# Minibinder design review: DUF6922 domain-containing protein

The target was a DUF6922 domain-containing protein from Bacillota.

Target sequence: MDSQTQIPEKFKKFFWDIEFEDLDIQRHKAFIITRLLNFGDQDCIKWLFSTYSKGEIKDVVKNSRSLLKKPARFWQLYFDLKEDEMRCFEVFKKMEGMFPF

Starting binder sequence: SDNMTDEEEAEILKNLREMLRVATEEIHRRGGNLPLKEIQKVLAKSGRKVLLKAGVSEEVVKAHKEFIVPSQLNVLQDYTEKYGFEKFYKALQ

Structure prediction before any mutation:
Amino acid sequence: MDSQTQIPEKFKKFFWDIEFEDLDIQRHKAFIITRLLNFGDQDCIKWLFSTYSKGEIKDVVKNSRSLLKKPARFWQLYFDLKEDEMRCFEVFKKMEGMFPF
Amino acid sequence: SDNMTDEEEAEILKNLREMLRVATEEIHRRGGNLPLKEIQKVLAKSGRKVLLKAGVSEEVVKAHKEFIVPSQLNVLQDYTEKYGFEKFYKALQ
């Protein structure tokens, strides 16, 4: 796969809030990975792992502050990570005391 | 990886309740049955409005859209699933 290859057009729907044509697979790696880990379907995930190394994806899972809770748990188990190895769980803990329930 | 500092994270999170109060008020006004894309637009607008009013710089708000919207969405989805939207909305009033 060419390092200059654009994201497949069929995944444009996951990037509806930005200029899809401006996305660069190298420059916007963390953003693209995080978005697709949160919202992608099976085809997106297959593409993601064919485009980026497992280590690159794992690094985003560990360092992202922006994973949604259900995706975060899925990828924690997939990569066999502890909660304290993932920044997003630290963020979730900070949010727990902020609401009346 | 993002380049957000711990100080920027804390500055955004201390406004999370107010961002969600503003956002849920708008979602409620529109009938409460919005597709995910429209909810994300409302969250982006509430995040920008609340954070700028609180003194967070335009540069920080622009740089961290990817955190501002998901942090709200995490709470909104979790509390809507557990308690229903109406109860969550009313608790923030």

All structures and binding changes described here were predicted by computation, not observed in experiments.

## Around the target's M95, F99 and V91

The first mutant, E25->A/S71->A, surpassed the starting design in predicted binding and became the baseline. Binder position 25, in helix 1, made no lasting target contact, while position 71, in helix 3, only grazed the target's M95 before and after. The contacts did not explain the gain, though alanine's preference for helices may have contributed.

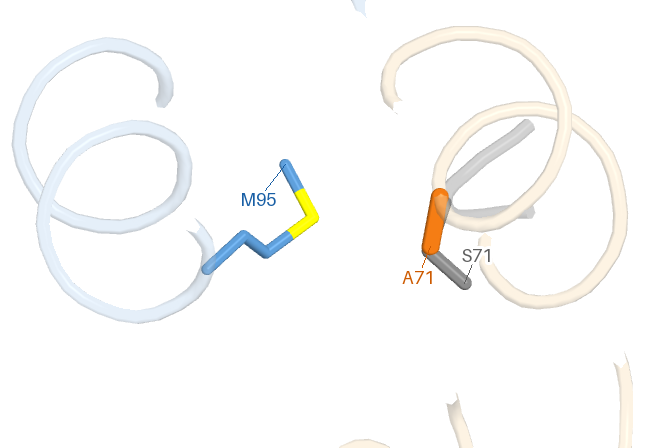
S71->A beside the target's M95, with the old side chain gray, the new one orange and the target residue blue. Only one of the repeated predictions is pictured each time, with dashes for its possible hydrogen bonds; the text counts only contacts that most of the models share.

Once K41->F/Y79->H was made, the modelled interaction was roughly preserved, and the baseline stayed. In helix 2, phenylalanine lay against the target's W16 as lysine had. In helix 3, histidine kept the target's F101 but lost F99, suggesting some tolerance for a smaller ring.

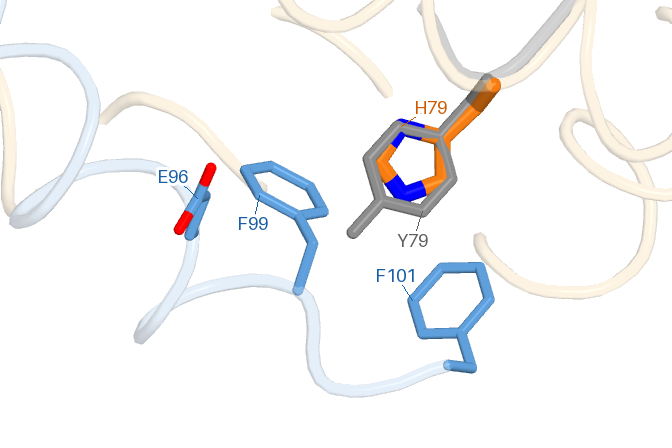
Y79->H with the target's E96, F99 and F101.

With S1->Q/F67->S, the binder's predicted hold loosened sharply. The N-terminal glutamine made fuller contact with the target's A30. In helix 3, however, F67 had rested on the target's R65 and V91, whereas serine merely brushed the target's S66. Removing the large hydrophobic ring seemed the likelier cause.

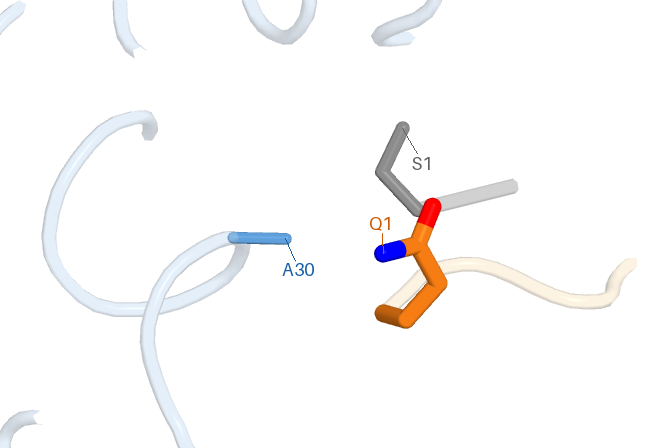
S1->Q near the target's A30, with the old binder laid onto the new pose.

Predicted binding by L13->F/L20->Y trailed the baseline badly. Both helix 1 positions kept their target partners: K94, M95 and M98 for position 13, and F99 for position 20. Other contacts shifted, with the binder's R17 leaving the target's F99 and the binder's E66 leaving the target's F31. The rings may have been too bulky to sit as the leucines had.

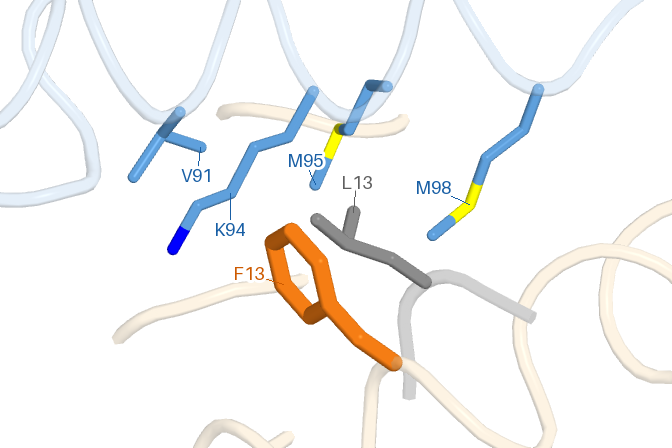
L13->F with the target's V91, K94, M95 and M98.

## Helix 3 and the contacts around the target's R65

After T24->S/A63->K/L76->Y, the computed interaction remained much the same, and the edits were not kept. None of these positions, in helices 1 and 3, engaged the target consistently in either form. The binder's Y83 lost contact with the target's F101 at no evident cost.

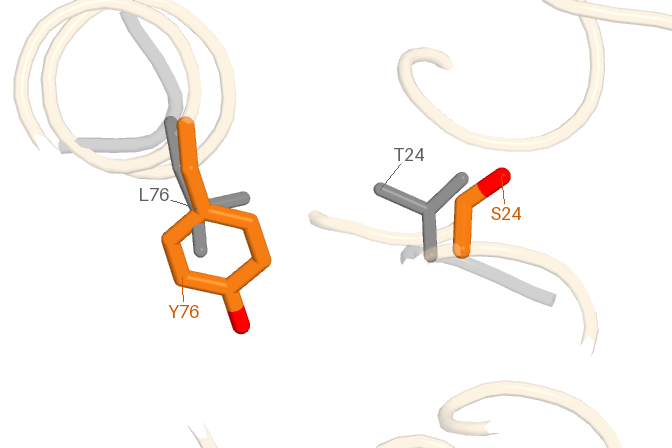
T24->S and L76->Y, with no target residue near enough to draw.

With M4->Q/N74->W/Y79->F, the modelled hold became far weaker. The binder's N74 had hydrogen-bonded to the backbone of the target's L67 and K69, and tryptophan offered only packing instead. Glutamine in the N-terminal loop lost M4's backbone hydrogen bond and packing with the target's R65. The binder's F79 retained the target's F99 and F101, so suspicion fell on the other two edits.

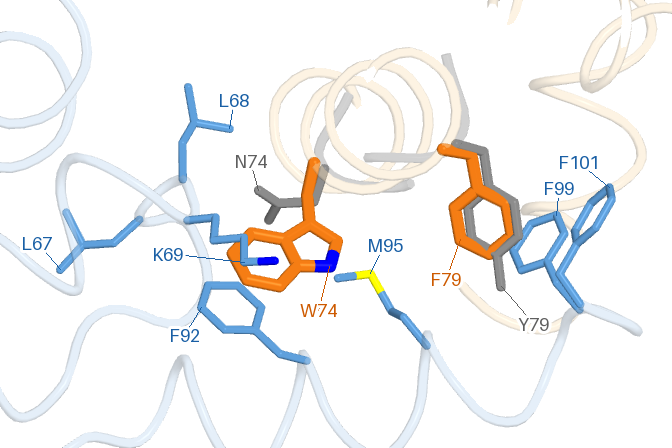
N74->W and Y79->F with the target's L67, L68, K69, F92, M95, F99 and F101.

The E9->D/R17->E mutant fell far behind the baseline in predicted binding. In helix 1, E9 had formed salt bridges with the target's R65 and K94, while the shorter aspartate paired with R65 and R87. The binder's E17 still touched the target's F99, but the binder's M4 and D6 lost their polar links to R65. Keeping the charge at position 9 may not have sufficed, although the charge reversal at 17 could also have mattered.

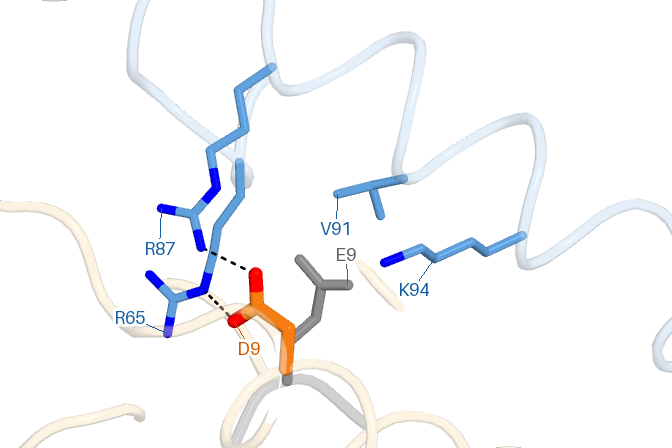
E9->D with the target's R65, R87, V91 and K94.

Once E66->W/P70->N/Y79->F was made in helix 3, the predicted interaction held about level, leaving the baseline in place. Tryptophan exchanged contacts with the target's F31, R35 and S66 for packing and a hydrogen bond with D17. Where proline had leaned on the target's S66, asparagine hydrogen-bonded to that residue's backbone and touched L68. Position 79 kept its partners. Gains and losses may have cancelled.

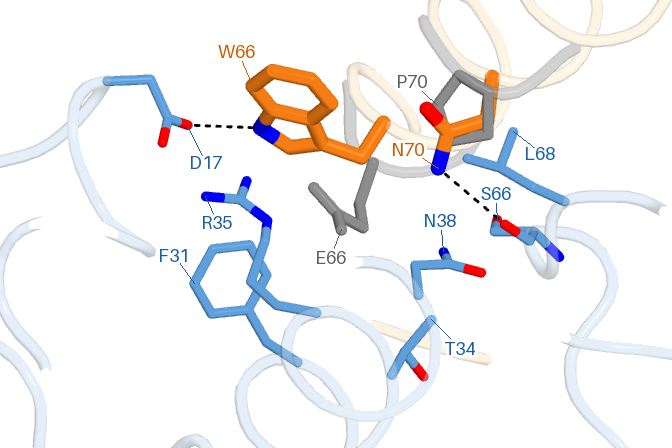
E66->W and P70->N with target residues including D17, F31, R35, S66 and L68.

With D2->Q/M4->K/K14->M, the computed hold loosened greatly. The binder's N-terminal loop lost both D2's salt bridge and M4's contacts with the target's R65, and a lysine was plausibly unwelcome near that arginine. In helix 1, position 14 lost a faint contact with the target's M98, and E9 stopped pairing with the target's K94.

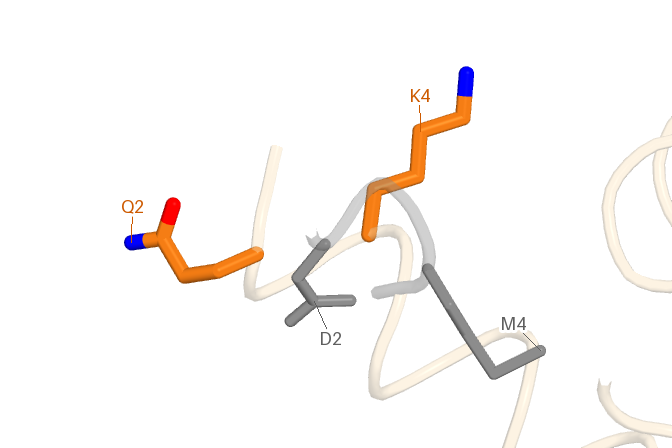
D2->Q and M4->K, with the old binder laid onto the new pose and no target residue near enough to draw.

Modelled binding by E9->Y/N74->L fell far short of the baseline. Tyrosine still lay against the target's R65 but could not form salt bridges to it or to K94. Leucine touched the target's K69 but lacked asparagine's amide for bonding to the backbone. Either loss of polar pairing could have accounted for the drop.

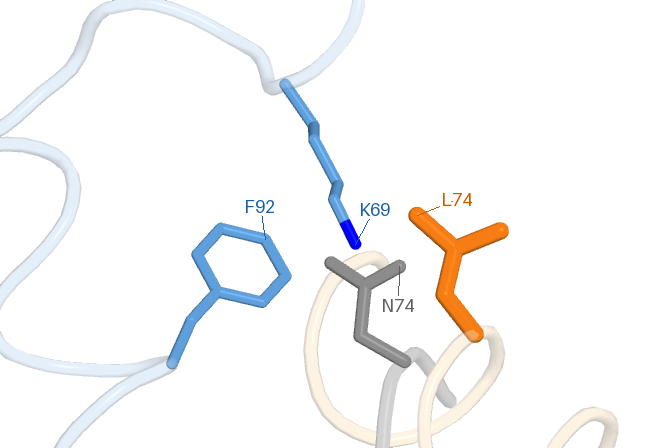
N74->L with the target's K69 and F92, the old binder laid onto the new pose.

## Helix 2 at the target's W16, and the charged contacts

After K37->R/D78->V, the expected interaction was essentially preserved, and the baseline stood. Arginine in helix 2 settled against the target's W16, which lysine had only skimmed. Valine in helix 3 gave up the salt bridge to the target's K69. That bridge was apparently dispensable, or its loss was offset.

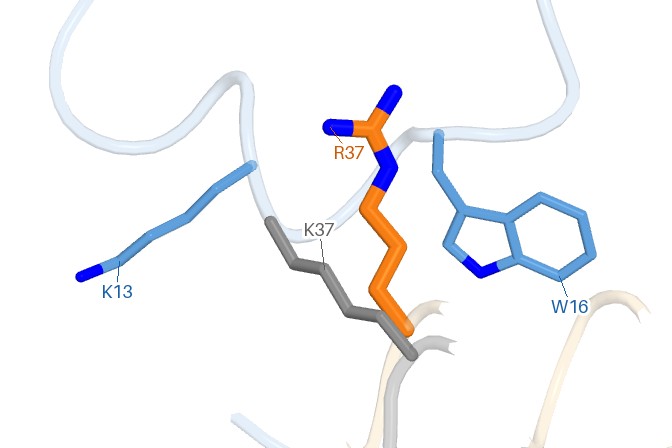
K37->R with the target's K13 and W16.

With E9->I/Q40->N/F67->L, the predicted hold weakened severely. Isoleucine removed the salt bridges to the target's R65 and K94, and the shorter amide in helix 2 kept the target's W16 but lost F39. Leucine scarcely reached the target's R65 and V91, hinting that hydrophobicity alone could not replace the binder's F67, though that edit was not isolated.

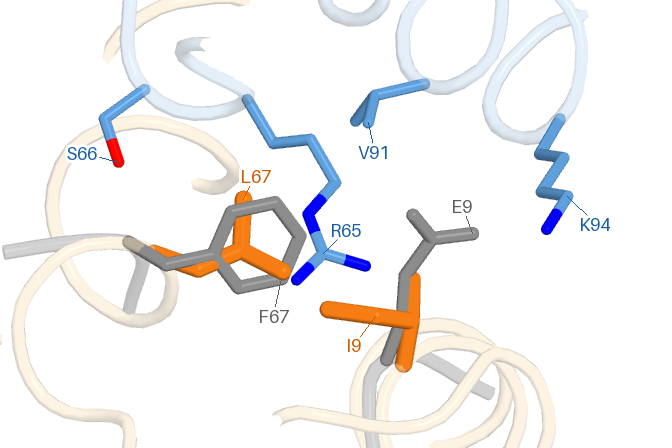
E9->I and F67->L with the target's R65, S66, V91 and K94.

Computed binding by D2->H/K41->R resembled that of the baseline, and neither edit was carried forward. Histidine lost the loop's salt bridge to the target's R65, and arginine made only glancing contact with the target's W16, where lysine had packed. Neither original contact appeared essential.

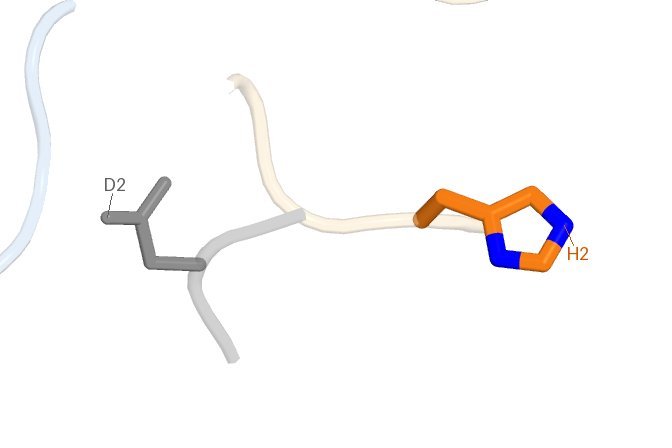
D2->H, with the old binder laid onto the new pose and no target residue within drawing range.

## Along the target's R65–K69 and V91–F101 stretches

Once D6->F/N74->H was made, the modelled interaction was badly undermined. Phenylalanine in helix 1 traded a salt bridge with the target's R65 for a light touch on K94. Histidine sat against the target's K69, F92 and M95 but, although polar, did not reproduce asparagine's backbone hydrogen bonds. Those bonds probably depended on precise geometry.

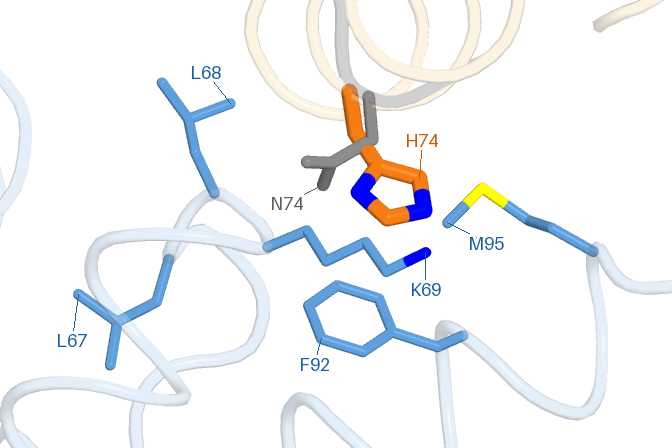
N74->H with the target's L67, L68, K69, F92 and M95.

With D2->A/L13->Y, the predicted hold became much looser. Tyrosine kept the target's K94 and M98 but exchanged M95 for V91, and binder positions 2 and 6 both lost their salt bridges to the target's R65. Because losing D2 had been tolerated earlier, the aromatic ring at position 13 was the stronger suspect.

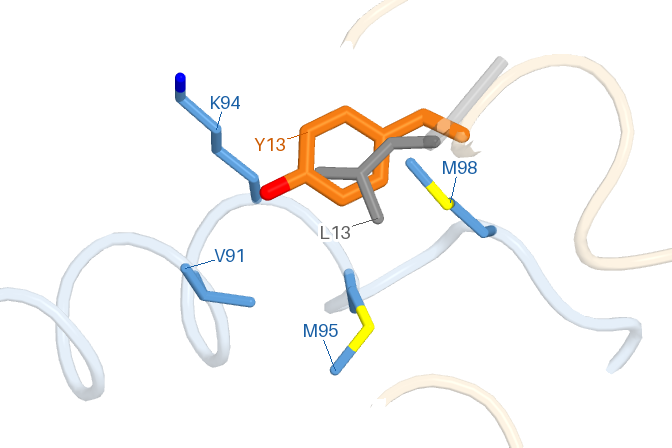
L13->Y with the target's V91, K94, M95 and M98.

Predicted binding by M4->V/D6->N/V75->L trailed the baseline. Binder positions 4 and 6 both disengaged from the target's R65, while leucine in helix 3 kept valine's contacts with the target's M95 and F99. The losses at R65 offered the simplest explanation, though the binder's L16 also left the target's F99.

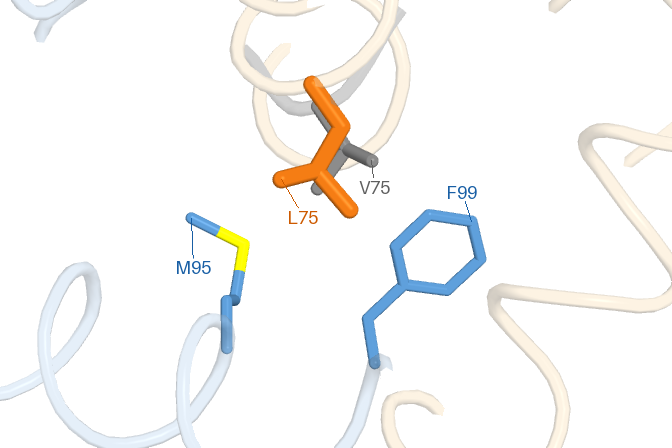
V75->L with the target's M95 and F99.

After D2->Y/V75->I, the computed interaction stayed about the same, and the baseline was retained. Tyrosine replaced the salt bridge to the target's R65 with packing against its A30, V60 and N63. Isoleucine, branched and hydrophobic like valine, maintained contact with the target's M95 and F99.

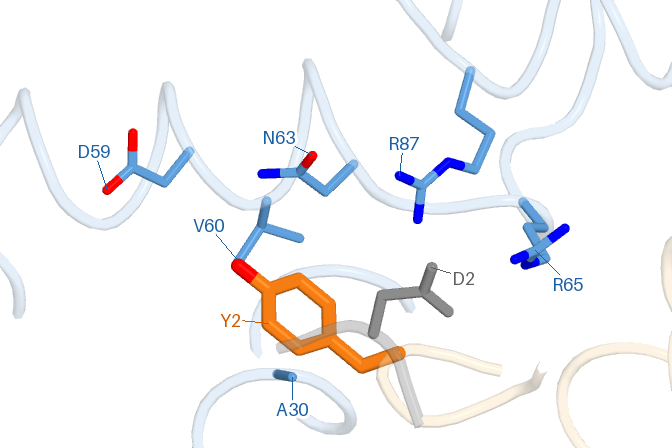
D2->Y with the target's A30, D59, V60, N63, R65 and R87.

With P70->N/L76->Y/D78->E, the predicted hold tightened, and this helix 3 mutant became the baseline. Asparagine again replaced proline's packing on the target's S66 with a hydrogen bond to its backbone and contact with L68. Glutamate kept the salt bridge to the target's K69, and position 76 remained without a regular partner. The first two edits had each appeared in a neutral mutant, so the gain may have come from the longer acid or from the combination.

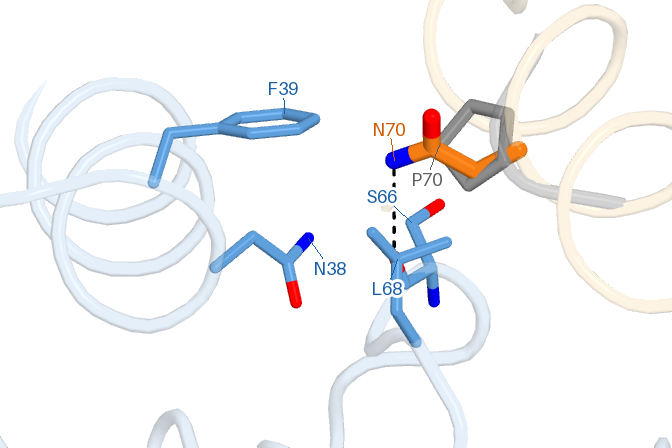
P70->N with the target's N38, F39, S66 and L68.

Modelled binding by M4->Y/L13->F/Y79->V lagged far behind this new baseline. Tyrosine still packed and hydrogen-bonded with the target's R65, although the binder's E9 no longer packed there. Phenylalanine added the target's V91 and M98 to leucine's partners, while valine kept the target's F101 but lost F99. Histidine at position 79 had lost that same contact without evident cost, so bulk at position 13 was again a plausible cause.

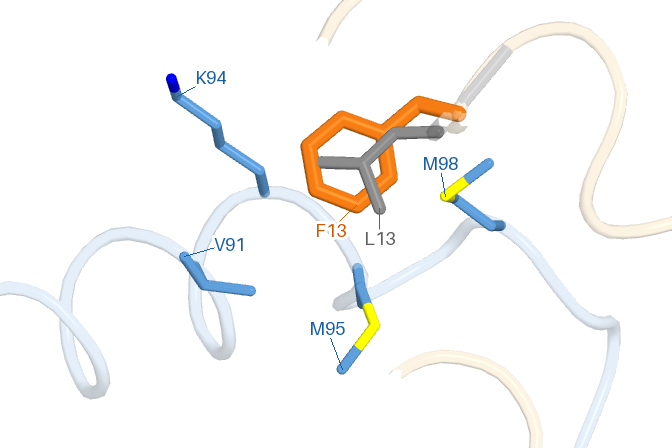
L13->F with the target's V91, K94, M95 and M98.

## The whole interface

The best design carried E25->A/P70->N/S71->A/L76->Y/D78->E. It was predicted to bind far better than the starting design, and its interface was modelled with confidence.

Final binder sequence: SDNMTDEEEAEILKNLREMLRVATAEIHRRGGNLPLKEIQKVLAKSGRKVLLKAGVSEEVVKAHKEFIVNAQLNVYQEYTEKYGFEKFYKALQ

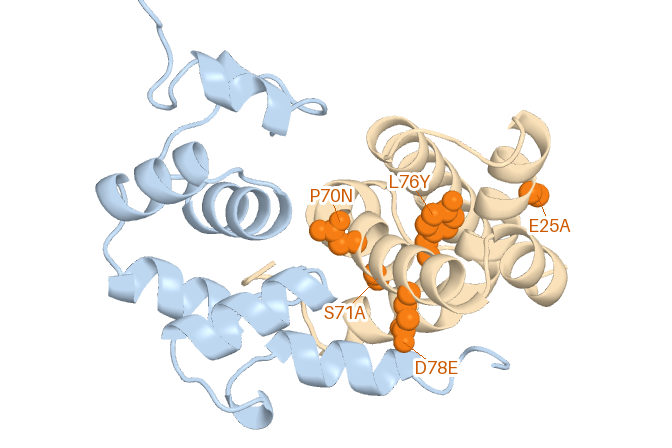
The final complex, with the target pale blue, the binder pale orange and the side chains that differ from the start as orange spheres.

Because edits always came in groups, the preferences at single positions remained inferences. Around the target's R65, the predictions favored the binder's M4, acidic side chains at 6 and 9, and the ring of F67, which also reached the target's V91. Glutamate at 9 additionally paired with the target's K94. Along the target's S66–K69 backbone, they favored asparagines at binder positions 70 and 74, with the binder's E78 and E81 facing the target's K69 and K70.

For the target's hydrophobic M95, M98, F99 and F101, the favored design supplied leucines at 13, 16 and 20, a branched aliphatic side chain at 75 and a ring at 79. Binder positions 2, 37 and 41 appeared more permissive.

The predictions argued against aromatics at binder position 13, smaller side chains at 67, replacing E9 or N74, and detaching positions 4 and 6 from the target's R65. Overall, they favored keeping those polar pairings and matching hydrophobic side chains to the available space over simply adding bulk.